The starting design was a nanobody modeled against a DUF4160 domain-containing protein from Bacteroidota. Its CDR3 lay along a target strand and the neighboring helix, while CDR2 and part of the framework met the helical surface farther along. All effects on binding described here are estimates from computed structures, and none has been tested in an experiment.

Target: MPTILIINGYRFYFYSADKNEPAHVHVEKGNGDAKIWLEPIIKPKYFNNYKAKEKKEIVEIVSKNYQLLIDKWYEFFRK

Starting nanobody: QVQLVESGGGVVQAGGSLRLSCAASGSVNSINTMAWYRQAPGNVRRLVAAIFIKDGDENYEDSVRGRFTISRDNAENTVSLQMNSLKPEDTAIYYCNVMLYYDEDYAYERSWGQGTQVTVSS

In silico complex, binder last:
Amino acid sequence: MPTILIINGYRFYFYSADKNEPAHVHVEKGNGDAKIWLEPIIKPKYFNNYKAKEKKEIVEIVSKNYQLLIDKWYEFFRK
Amino acid sequence: QVQLVESGGGVVQAGGSLRLSCAASGSVNSINTMAWYRQAPGNVRRLVAAIFIKDGDENYEDSVRGRFTISRDNAENTVSLQMNSLKPEDTAIYYCNVMLYYDEDYAYERSWGQGTQVTVSS
């Protein structure tokens, strides 16, 4: 499960139990975790143990790094 | 809905300069990021430069860093790309792009312009 980014203590990494899932990134920091879809739009699937400020911060980091994340997704899950 | 109107593409000799411009209209208050992408023949569309509205941070593809400058005018909702020291490898269709942020959903959507051709001859 490769770590792609660590920003502001948030670890962004890839994990997928189902190879048919759309591109997404997992996030963890402290007791919190999240799953953020990258396609067709950037949209949270879930947040656990994050407050509104943290949720906004997480998706902002994803939006700023979108092209890196999407490129690394297809590289890692090379089909 | 956001509408994007691009201008400034054309043909230029290597070493020359061009300035691209993109005006956004419509639901512009949702715009969080303005960017330029490019697509060369046979390749995927790739990020060239982006500017983030909240903090003004700029991001550049490595091959254009130091040669291209992205800028915006908040009053006009316009993003520009100043392209200096152009190379034949910069030949592509250049697309204006915005990311729209929806705070209630923590979601981002993308909107695209029609594209403008830039051709750099040797």

Residues are numbered sequentially along each chain, not by an antibody scheme. In CDR3, the binder's Y108 made a backbone hydrogen bond with the target's strand residue I42, and Y106 rested among the target's P44, F47, K55, K56 and V59. In CDR2, K54 formed a salt bridge with the target's E60, while D55 and D57 paired with its K64. From the framework, R46 reached the target's D71 and L47 lay against its Q67. Every edit below was made to the nanobody, and each mutant was built on the running best and compared with it.

Y106W, in CDR3, was predicted to weaken binding. Tryptophan kept the tyrosine's contacts with the target's P44, K55, K56 and V59 but lost F47. The larger double ring may have fitted less well between strand and helix, and tyrosine stayed.

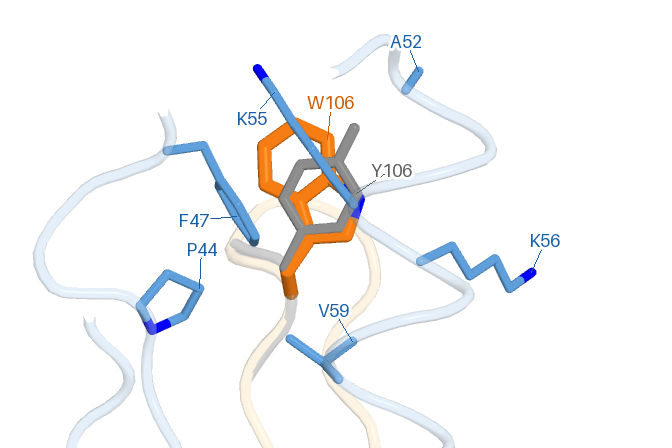
Y106W beside the target's P44, F47, A52, K55, K56 and V59, with the old side chain in gray, the new one in orange and target residues in blue. Here and below, any dashes link polar atoms that lie close in one sampled model; the description keeps to bonds found in a majority of the models.

The triple mutant M99V, Y106D and Y108M scored far below the running best. It could not be placed reliably on the target, so there were no new contacts to interpret. Besides replacing Y106, it altered M99, which had touched the target's I42, S63 and Y66, and Y108, which had covered I42, V59 and S63. With three CDR3 side chains changed together, this mutant could not show which was responsible.

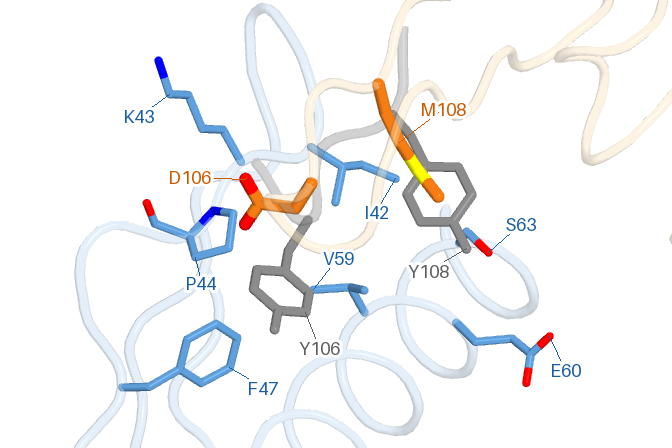
Y108M and Y106D, with the mutant laid onto the earlier design's pose, near the target's I42, K43, P44, F47, V59, E60 and S63.

With N59G, in CDR2, predicted affinity fell. The asparagine had only grazed the target's K64, and glycine made no lasting contact. Nearby, however, the binder's D55 and D57 both lost their salt bridges to K64. Its M99 also left the target's I42, while Y108 gained a contact with E60. Glycine makes a backbone more flexible and may have unsettled the loop presenting the two aspartates.

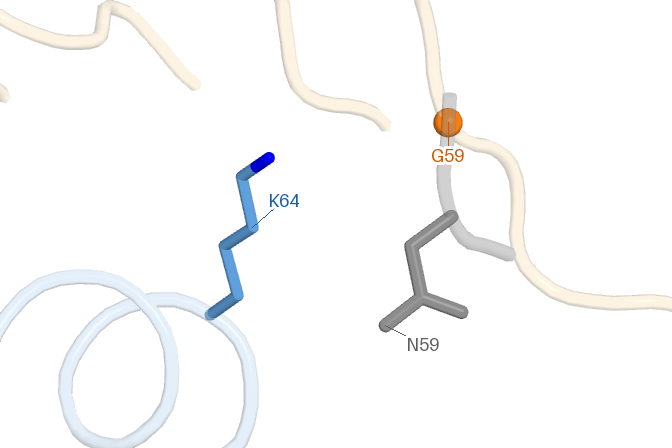
N59G and the target's K64.

K54R, also in CDR2, was predicted to strengthen binding and became the running best. Arginine preserved the salt bridge to the target's E60, while bringing its positive charge near the target's K64. Arginine offers more hydrogen bond donors than lysine, but the same bridge plus a possible repulsion did not clearly explain the gain.

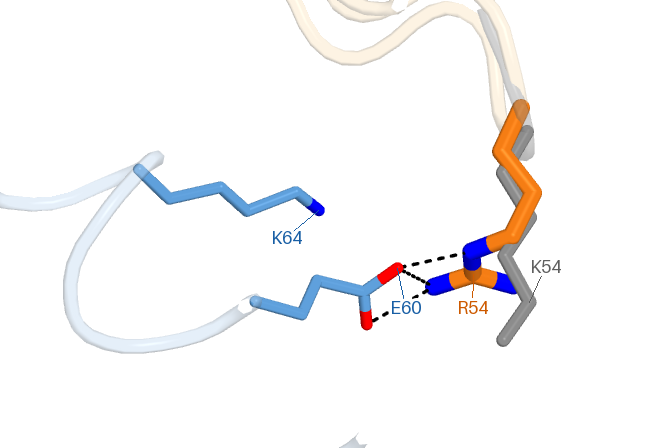
K54R with the target's E60 and K64.

Y106D on its own was predicted to be strongly deleterious, and again no dependable binding pose emerged. A ring that had covered the target's P44, F47 and V59 gave way to a short, charged side chain that is costly to bury. The target's K55 and K56 evidently offered too little compensation, perhaps because the ring had been using their hydrocarbon stems. This edit could have sufficed to sink the triple mutant, though the other two remained untested alone.

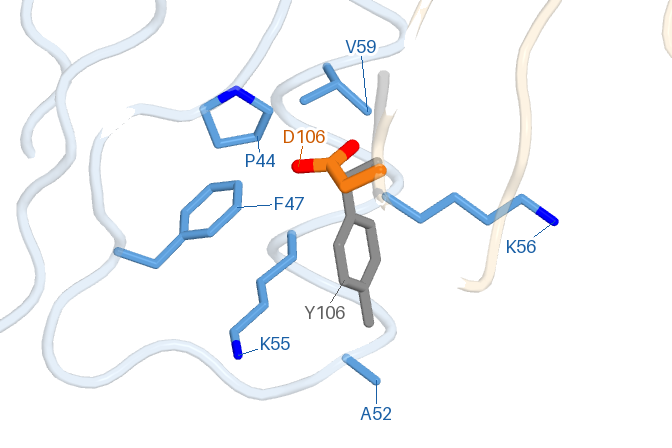
Y106D, with the mutant laid onto the earlier design's pose, among the target's P44, F47, A52, K55, K56 and V59.

The CDR3 mutant R110F was superior by the score and was carried forward. Arginine had leaned on the target's Y66 and hydrogen bonded to it. Phenylalanine gave up that bond but stayed against Y66 and also reached I41 and I42. Two isoleucines and a tyrosine form a largely hydrophobic patch, which probably suited a neutral ring better than a charged group.

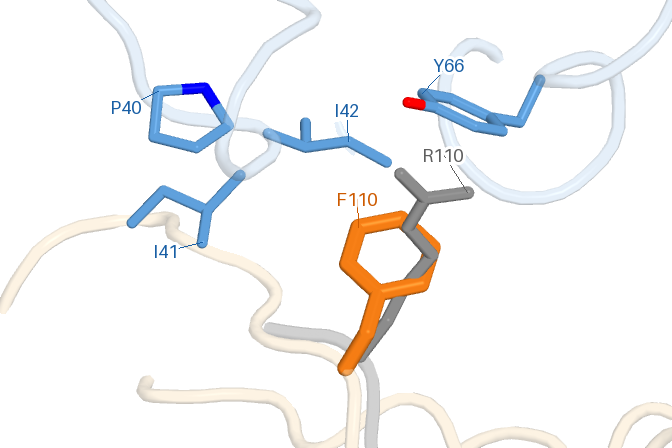
R110F beside the target's P40, I41, I42 and Y66.

D55E, in CDR2, scored below the running best. Glutamate still paired with the target's K64, but its carboxylate now came close to the target's E60. With opposite charges only a helical turn apart on the target, the extra methylene may have added repulsion without adding attraction. Aspartate was retained.

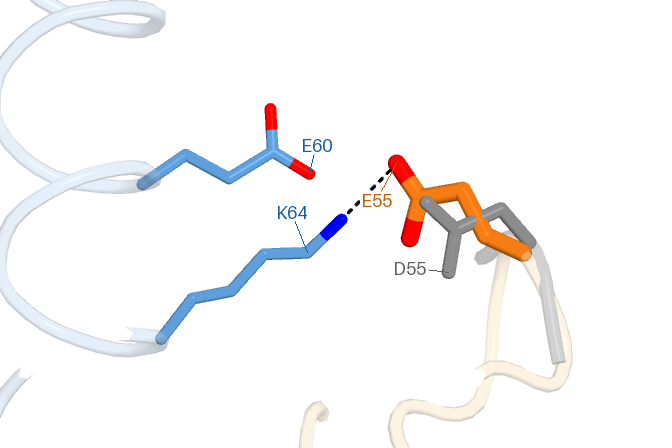
D55E with the target's E60 and K64.

R54A was predicted to be roughly neutral, so arginine remained. Alanine made no consistent contact with the target, losing both the salt bridge to E60 and the like-charge approach to K64. Those effects may have offset one another. The bridge therefore looked dispensable, and it could not by itself explain why arginine had scored above lysine.

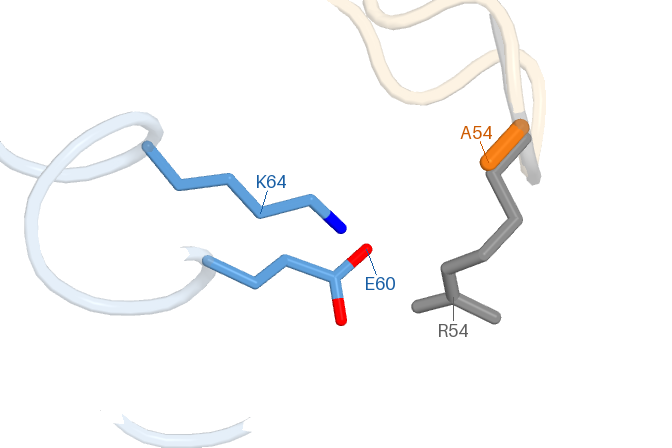
R54A with the target's E60 and K64.

Predicted affinity rose with Y108I, in CDR3, which became the running best. Isoleucine kept the backbone hydrogen bond to the target's I42 and the side-chain contacts with I42 and V59, but no longer touched S63. The binder's N32 now hydrogen bonded to that serine, its F52 reached the target's E60, and its Y101 picked up a contact with V59 as Y106 lost one. A compact, beta-branched residue favors strand geometry, and it may also have left room for its neighbors to settle closer.

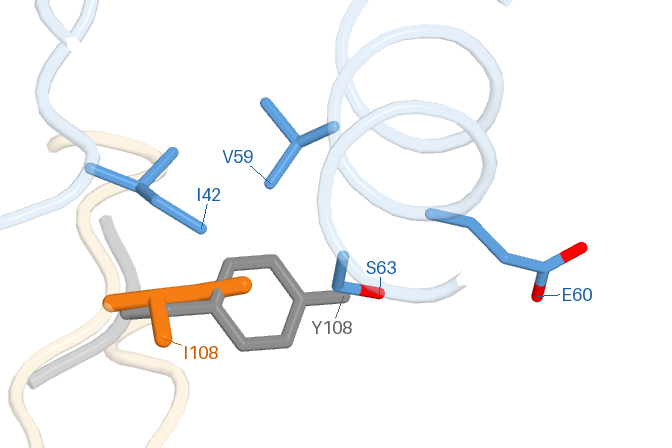
Y108I among the target's I42, V59, E60 and S63.

D103E, in CDR3, left predicted affinity about where it was and was not kept. The aspartate had formed a salt bridge with the target's K56 in the starting model, but by now it only brushed that lysine, and glutamate did likewise. The binder's F52 also lost its contact with the target's E60, at no evident cost.

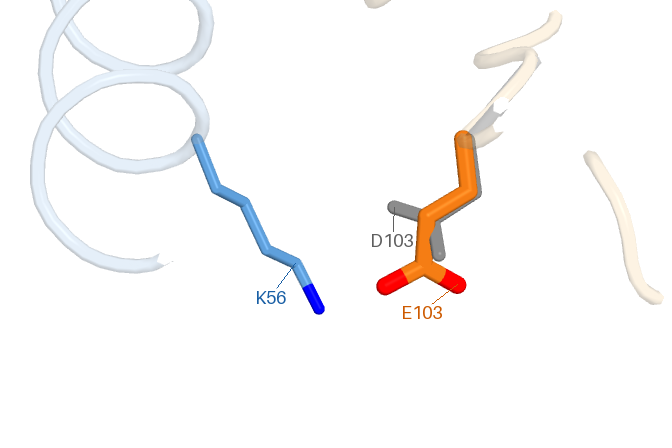
D103E and the target's K56.

The CDR1 mutant N29S scored level with the running best, which stayed unchanged. Neither asparagine nor serine held a contact with the target, so this swap of small polar residues had little to act on.

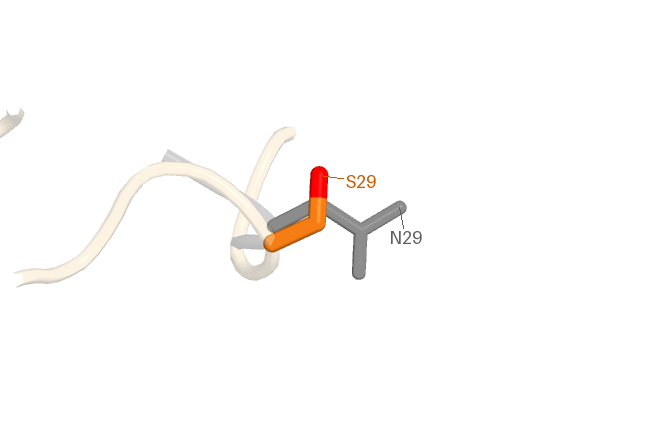
N29S, with no target residue close enough to be drawn.

T33A, also in CDR1, was predicted to be about neutral and was set aside. Threonine's faint contact with the target's S63 disappeared. Elsewhere, the binder's L47 and N59 gained hydrogen bonds involving backbone atoms, to the target's Q67 and K64 respectively, and F52 shifted from the target's E60 to S63. Against that, the binder's N32 lost its bond to S63 and M99 left the target's Y66. The gains and losses seemed to balance.

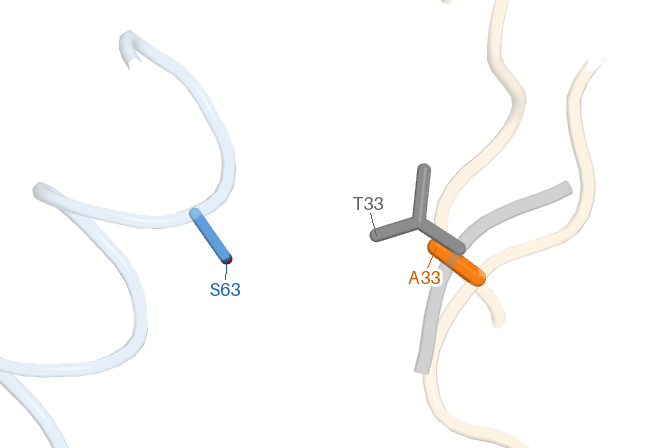
T33A and the target's S63.

The combination of N32H and T33A in CDR1 with A107V in CDR3 was predicted to be beneficial, and all three edits were carried forward. Histidine hydrogen bonded to the target's S63, as asparagine had, and valine lay against the target's K43, as alanine had. Position 33 again lost contact, and the shifts at the binder's L47, F52 and M99 matched those seen with T33A alone. Histidine may have preserved a bond that T33A otherwise broke, or valine may have suited the extended backbone. No mutant separated these possibilities.

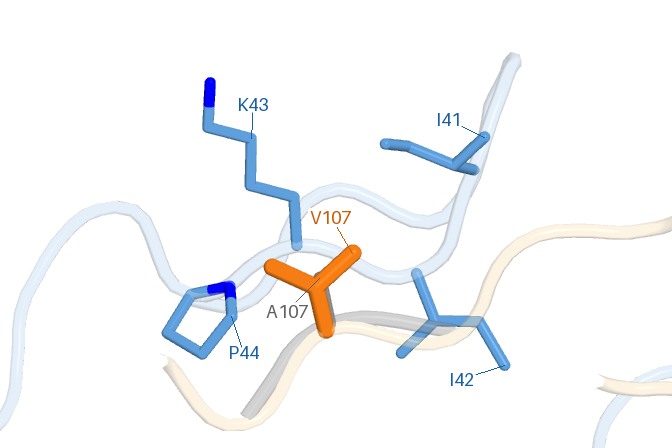
A107V beside the target's I41, I42, K43 and P44.

F52N, in CDR2, was predicted to weaken binding sharply. Phenylalanine had rested on the target's S63 and K64. Asparagine kept the K64 contact, lost S63 and hydrogen bonded to E60. The binder's H32 also bonded to E60, and its M99 returned to the target's Y66. Exposed hydrogen bonds compete with water, and these apparently could not replace a broad ring covering the helix, so phenylalanine stayed.

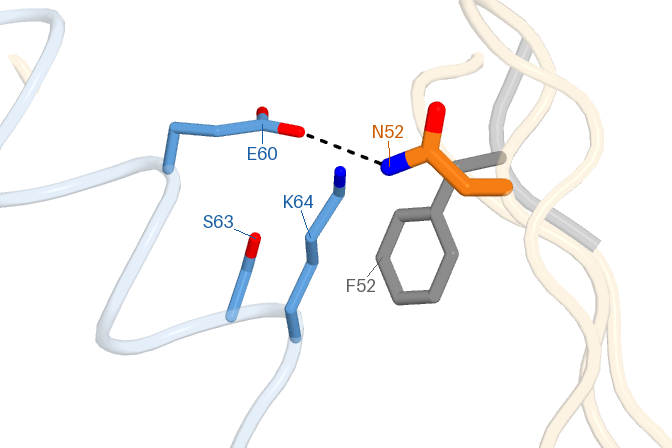
F52N with the target's E60, S63 and K64.

Y106H was far inferior by the score. The smaller, more polar ring held on to the target's P44 and K55 but lost F47 and K56. Farther off, the binder's L47 lost its backbone bond to the target's Q67, D57 and R54 drew back from K64, and I108 gained a contact with S63. Like tryptophan, histidine missed F47, suggesting that this site depended on tyrosine's particular length and shape.

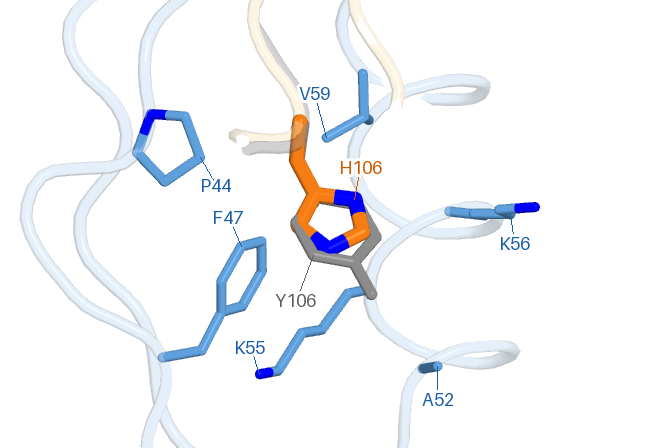
Y106H among the target's P44, F47, A52, K55, K56 and V59.

With N59Q, in CDR2, predicted affinity hardly moved, and asparagine was retained. Glutamine turned a glancing contact into a hydrogen bond with the backbone of the target's K64, to no apparent advantage. Together with the glycine mutant, this suggested that position 59 mattered more for supporting its loop than for gripping the target.

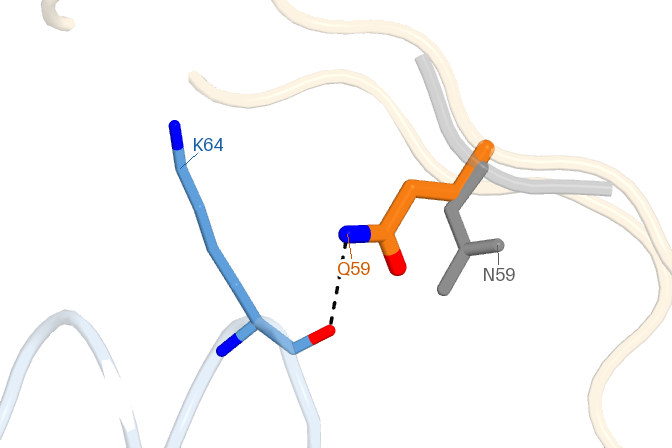
N59Q and the target's K64.

The best design overall carried N32H, T33A, K54R, A107V, Y108I and R110F. It scored far above the starting nanobody, and its interface was predicted with confidence.

Final nanobody: QVQLVESGGGVVQAGGSLRLSCAASGSVNSIHAMAWYRQAPGNVRRLVAAIFIRDGDENYEDSVRGRFTISRDNAENTVSLQMNSLKPEDTAIYYCNVMLYYDEDYVIEFSWGQGTQVTVSS

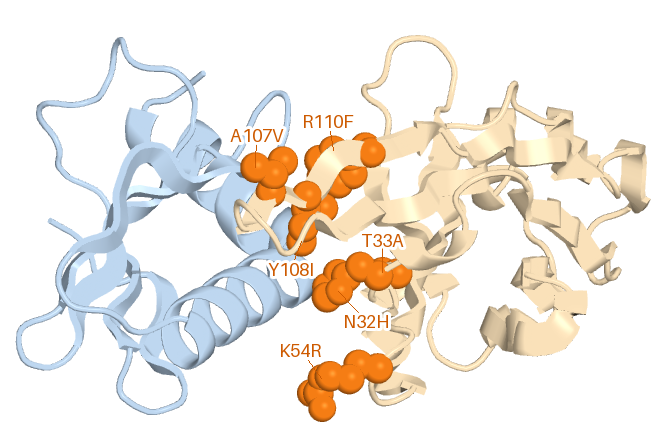
The whole final complex, with the target in pale blue, the binder in pale orange and the side chains that differ from the start as orange spheres.

Against this target, the predictions favored a CDR3 that paired its backbone with the target's I42 and covered the surrounding surface with well-fitted, largely nonpolar side chains. That meant tyrosine at binder position 106 for the site around the target's P44 and F47, a compact isoleucine at 108 against I42 and V59, and phenylalanine at 110 over I41, I42 and Y66. On the helix, they favored the binder's F52 against the target's S63 and K64, with a short acid at 55 pairing with K64 alongside D57. Arginine was preferred to lysine at 54, though alanine did about as well. Histidine 32, alanine 33 and valine 107 were supported only as a set, and the framework contacts were never probed by an edit.

The changes to avoid, by these predictions, were a charged or differently sized residue at binder position 106, a small polar residue in place of F52, a longer acid at 55 and glycine at 59. The conservative swaps at 29 and 103 mattered little, and an added hydrogen bond was no guarantee of higher predicted affinity.